# Designing a nanobody against a YtkA-like domain

The target is a YtkA-like domain-containing protein from a Planctomycetota bacterium.

Target sequence: MLLIVFGALASCQSPLPLLRFPSGQAPLNEIFSFEVELVDGPAESVSVNADMPAHGHGMITEPVVIKIDETHYRVDGMMLHMPGYWEIYVEVSRNGQSERFMVPLTLEAWQ

Starting nanobody, numbered sequentially: QVQLVESGGGLVQAGGTLKLSCAASGSVGKILNMAWYRQAPGKQRELVASIIYDDSTYYADSVKGRFTISKDNAENTLYLRMNSLKPEDTAVYYCKALVKIGGKYYFYWGQGTQVTVSS

All structures and binding effects here are computed predictions, and none has been measured.

## 1. Mutant S50F and K96L

Would you expect S50F in CDR2, together with K96L in CDR3, to loosen the binder's predicted hold?

Result: Yes, it loosens greatly. Binder S50 only grazes target H81, while K96 hydrogen-bonds to the backbone of target N29. The mutant has no reliable modelled pose. Leucine cannot supply that bond and phenylalanine may crowd the interface, but their effects cannot be separated. Neither is kept.

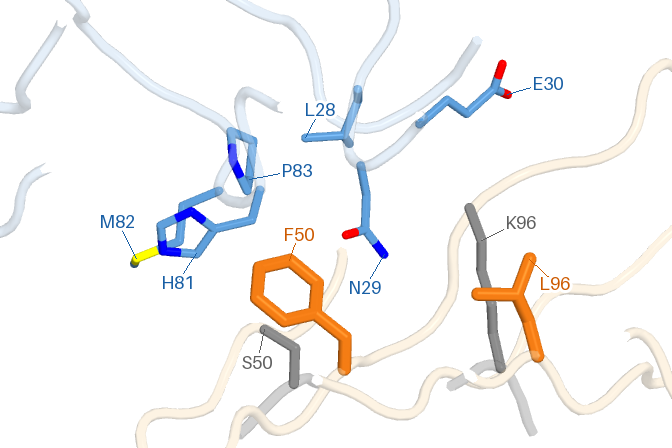
S50F and K96L near target N29 and H81, with old side chains gray, new ones orange and target residues blue. Dashes in these pictures mark polar contacts in a single prediction; the description keeps to bonds found in a majority of the models.

## 2. Mutant Y105K

Does Y105K in CDR3 make this nanobody a weaker binder in the predictions?

Result: Yes, weaker. The tyrosine rests against target I31 and T61 and hydrogen-bonds to the backbone of E62. With lysine, the binder cannot be placed confidently. A flexible, charged chain is probably a poor substitute for a ring that offers both packing and a hydroxyl. Y105 stays.

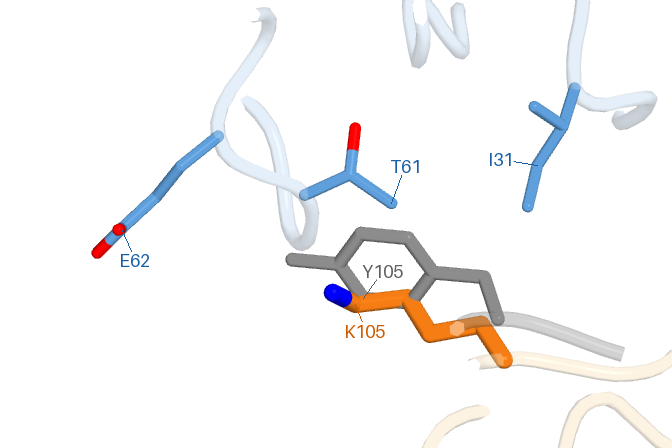
Y105K beside target I31, T61 and E62.

## 3. Mutant N33L

Does predicted binding survive N33L in CDR1 intact?

Result: Yes, and it improves. Asparagine packs against target I60; leucine keeps that contact and also reaches target H81. A somewhat larger, uncharged side chain seems to fill this space better. N33L enters the running best.

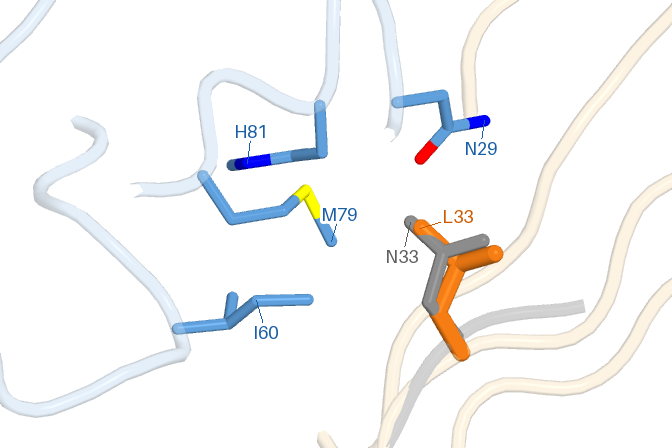
N33L with target N29, I60, M79 and H81.

## 4. Mutant S56D

Is the CDR2 mutant S56D predicted to bind less well than the running best?

Result: No, about as well. Serine only brushes target H57 in the running best, whereas aspartate packs against it. The closer contact brings no clear benefit, so S56 stays.

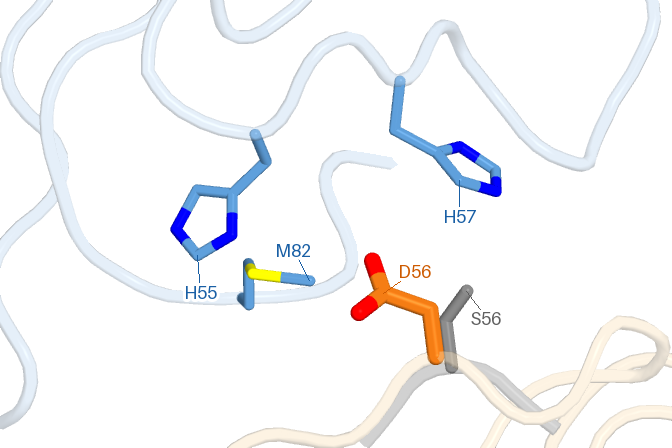
S56D near target H55, H57 and M82.

## 5. Mutant L33Q and G102R

Would you expect L33Q in CDR1, with G102R in CDR3, to loosen the modelled hold on the target?

Result: No, the pair tightens it. Glutamine gives up leucine's contact with target H81, keeps I60 and adds a hydrogen bond to target N29. Binder position 102 makes no lasting contact as glycine or arginine, and binder F107 stops packing on target N29.

Glutamine, which can pack with its stem and bond with its amide, is the more obvious explanation, though neither replacement is tested alone. Both are carried forward.

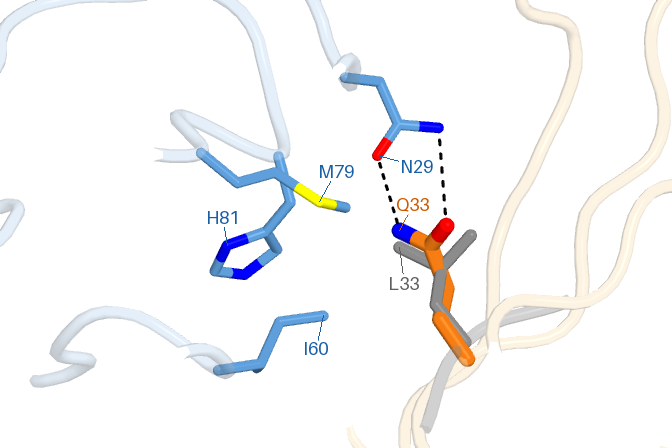
L33Q among target N29, I60, M79 and H81.

## 6. Mutant L32F and Y58Q

Do L32F in CDR1 and Y58Q in CDR2 make the nanobody a weaker predicted binder?

Result: Yes, much weaker. Binder L32 hardly meets target I60, while Y58 lies against target M82 and P83. No dependable pose emerges for the mutant. Removing a ring from that nonpolar patch could be costly, but the bulkier residue at 32 may also contribute. Both are dropped.

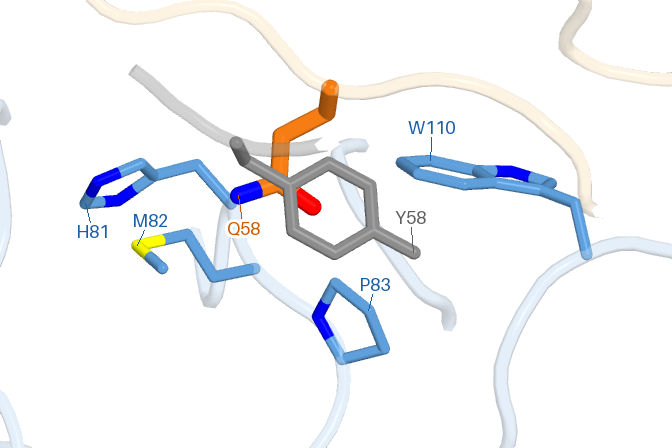
Y58Q near target H81, M82, P83 and W110.

## 7. Mutant V28I

Does computed binding come through V28I in CDR1 intact?

Result: Yes, essentially unchanged. Neither valine nor isoleucine stays in contact with the target, so the extra carbon probably has nothing to offer the interface. V28 remains.

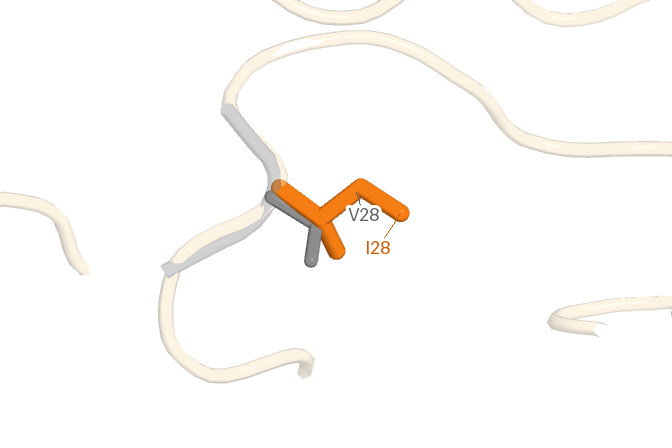
V28I, with no target residue close enough to draw.

## 8. Mutant S56N

Is the CDR2 mutant S56N expected to bind less well than the running best?

Result: No, about equally well. In the current running best, serine packs against target H57 and hydrogen-bonds to it, while asparagine makes only glancing contact. Taken with S56D, this suggests that the H57 contact matters little. S56 stays.

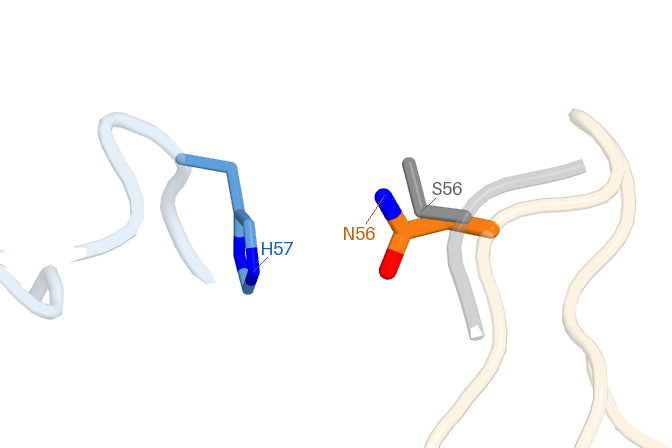
S56N beside target H57.

## 9. Mutant L32I and Y58T

Would you expect L32I in CDR1, combined with Y58T in CDR2, to loosen the predicted hold?

Result: Yes, by a wide margin. The running best has binder L32 skimming target I60 and Y58 covering target M82 and P83; the mutant yields no trustworthy pose. Threonine is probably too short to replace the ring, although the pairing leaves the cause uncertain. Neither is kept.

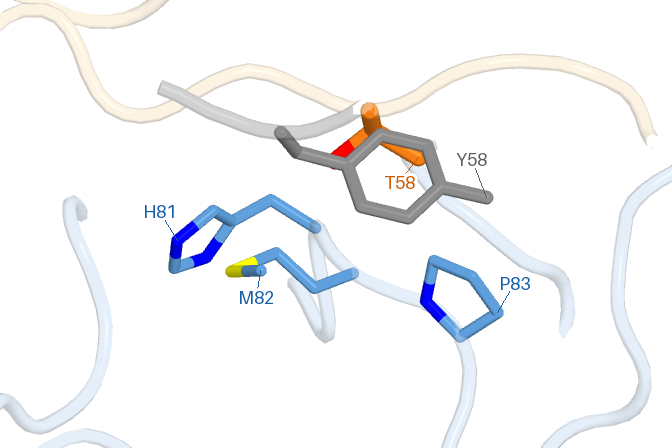
Y58T near target H81, M82 and P83.

## 10. Mutant L32I and L98V

Does L32I in CDR1, paired with L98V in CDR3, give a weaker binder in the model?

Result: Yes, weaker. Isoleucine at 32 packs against target I60, which leucine only grazes. However, where binder L98 meets target I60 and M79, valine just brushes M79. Binder L47 also loses target L28. Shortening residue 98 plausibly costs more nonpolar packing than residue 32 gains, though neither effect is isolated. Both are dropped.

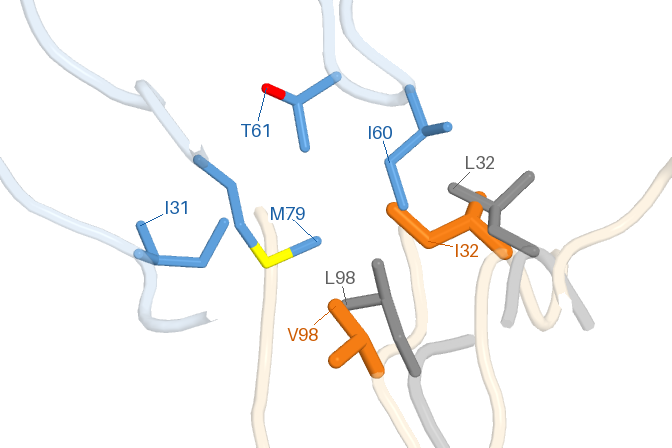
L98V and L32I with target I31, I60, T61 and M79.

## 11. Mutant Y58M

Does predicted binding survive Y58M in CDR2 intact?

Result: No, it weakens. Methionine still packs against target M82 and P83, but binder L47 loses target L28 and binder F107 loses target E30. A flexible chain may cover the patch without seating the binder as a broad, rigid ring does. Y58 stays.

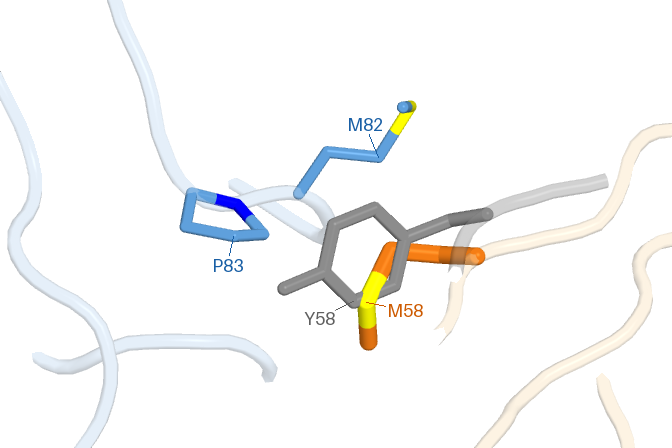
Y58M against target M82 and P83.

## 12. Mutant Y58H

Is the CDR2 mutant Y58H predicted to bind less well than the running best?

Result: Yes, far less well. Histidine keeps tyrosine's contact with target P83 but loses M82. A ring alone is apparently not enough, and this smaller, more polar one seems ill suited to the nonpolar pair. The replacement is dropped.

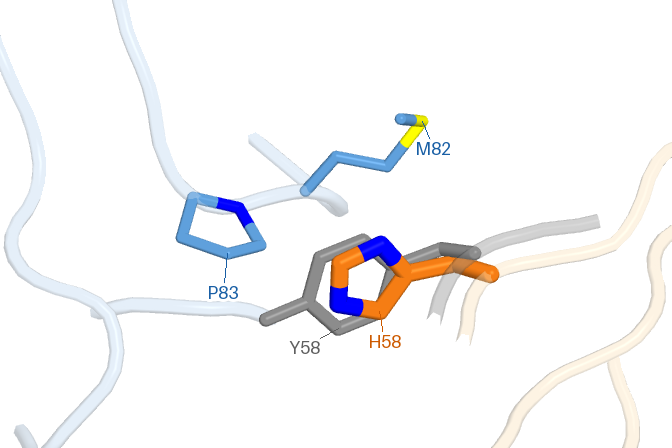
Y58H beside target M82 and P83.

## 13. Mutant F107H

Would you expect F107H in CDR3 to loosen the computed hold on the target?

Result: No, the hold is about the same. Phenylalanine packs against target E30, I31 and M79. Histidine keeps only I31 but adds a hydrogen bond to its backbone, and binder L98 gains contact with target I31 too. The gains and losses may cancel. The running best keeps F107.

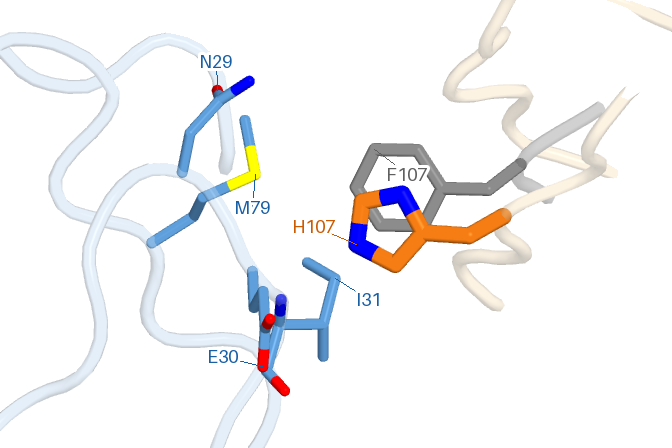
F107H with target N29, E30, I31 and M79.

## 14. Mutant Q33K

Does Q33K in CDR1 make this a weaker predicted binder?

Result: Yes, far weaker. Glutamine hydrogen-bonds to target N29 and packs on I60, whereas the lysine mutant has no convincing pose. Asparagine, leucine and glutamine are all accommodated here, so lysine's positive charge or extra length is the likely problem. Q33 stays.

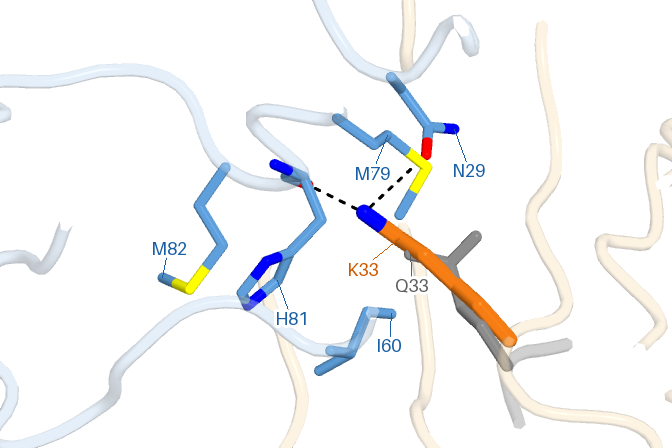
Q33K among target N29, I60, M79, H81 and M82.

## 15. Mutant Y58K

Does modelled binding come through Y58K in CDR2 intact?

Result: No, it weakens sharply. Tyrosine's packing on target M82 and P83 gives way to a complex that cannot be modelled with confidence. Lysine is both flexible and charged, which probably makes it a poor partner for this patch. Y58 is retained.

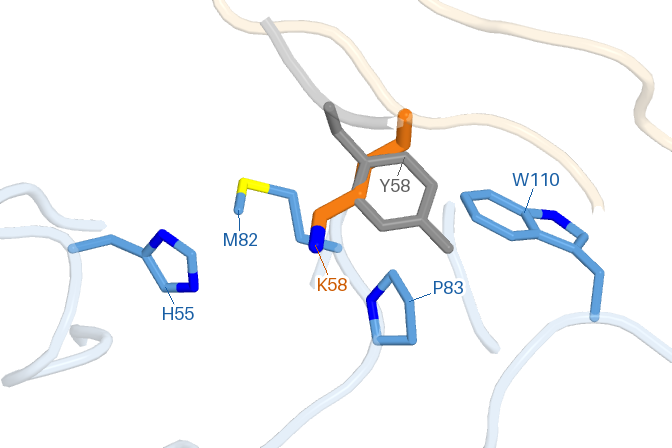
Y58K near target H55, M82, P83 and W110.

## 16. Mutant F107A

Is the CDR3 mutant F107A expected to bind less well than the running best?

Result: No, it is predicted to bind better. Alanine gives up phenylalanine's packing on target E30, I31 and M79 and makes no stable contact of its own. Binder L98 trades target I60 for I31, and binder S56 loses its hydrogen bond to target H57.

These contacts do not explain the gain, since L98 also reaches I31 in F107H without benefit. Removing the ring may simply let neighboring residues settle better. F107A enters the running best.

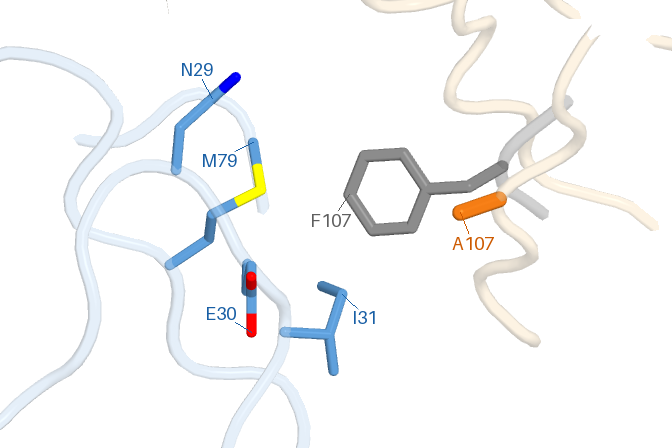
F107A with target N29, E30, I31 and M79.

## 17. Mutant V99I

Would you expect V99I in CDR3 to loosen the binder's predicted hold?

Result: No, the hold hardly changes. Neither side chain engages the target consistently, which probably explains the indifference. V99 stays.

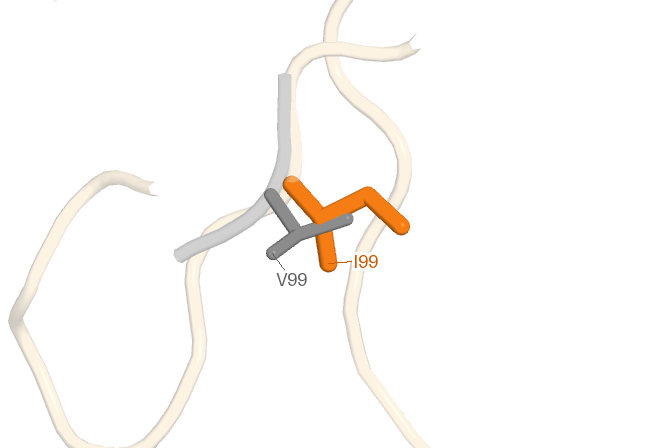
V99I, with no target residue near enough to show.

## The final design and what the predictions favor

The best design overall is the one from mutant 16, carrying N33Q (by way of leucine), G102R and F107A. It is predicted to bind far better than the starting nanobody, with moderate confidence in the modelled interface.

Final sequence: QVQLVESGGGLVQAGGTLKLSCAASGSVGKILQMAWYRQAPGKQRELVASIIYDDSTYYADSVKGRFTISKDNAENTLYLRMNSLKPEDTAVYYCKALVKIRGKYYAYWGQGTQVTVSS

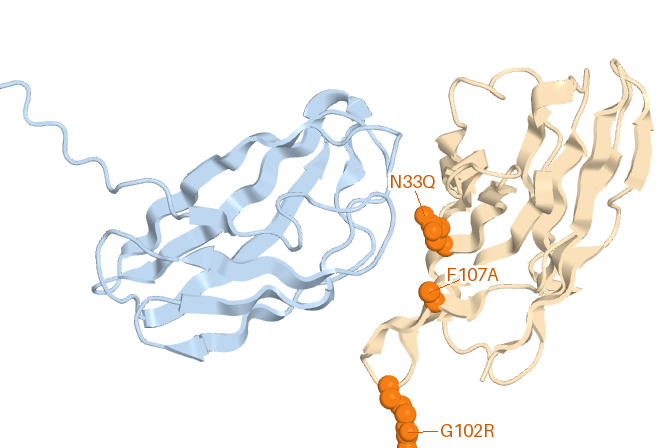
The whole final complex, with the target pale blue, the binder pale orange and side chains that differ from the start as orange spheres.

The predictions favor a binder that combines hydrogen bonds to target N29 with nonpolar packing on the surrounding loops. Binder Q33 and framework Y37 bond to N29, and K96 bonds to its backbone. Framework L47 packs on target L28 and N29, while binder Q33, I52 and Y53 gather around target I60. Of these, Y37, L47, I52 and Y53 are never varied, and K96 changes only in a pair.

At binder position 33, the predictions prefer an uncharged side chain larger than asparagine, with glutamine faring best in the company of R102. At 58 they favor tyrosine, whose broad ring covers target M82 and P83. Tyrosine also suits 105, packing on target I31 and T61 and bonding to the E62 backbone. Leucine at 98 reaches target I31 and M79, and small alanine does better than either ring tried at 107.

The modest changes tried at binder positions 28, 56 and 99 make little predicted difference. The predictions argue against lysine at 33, 58 or 105, against every tested substitute for Y58 and, less certainly, against shortening L98 or giving up K96.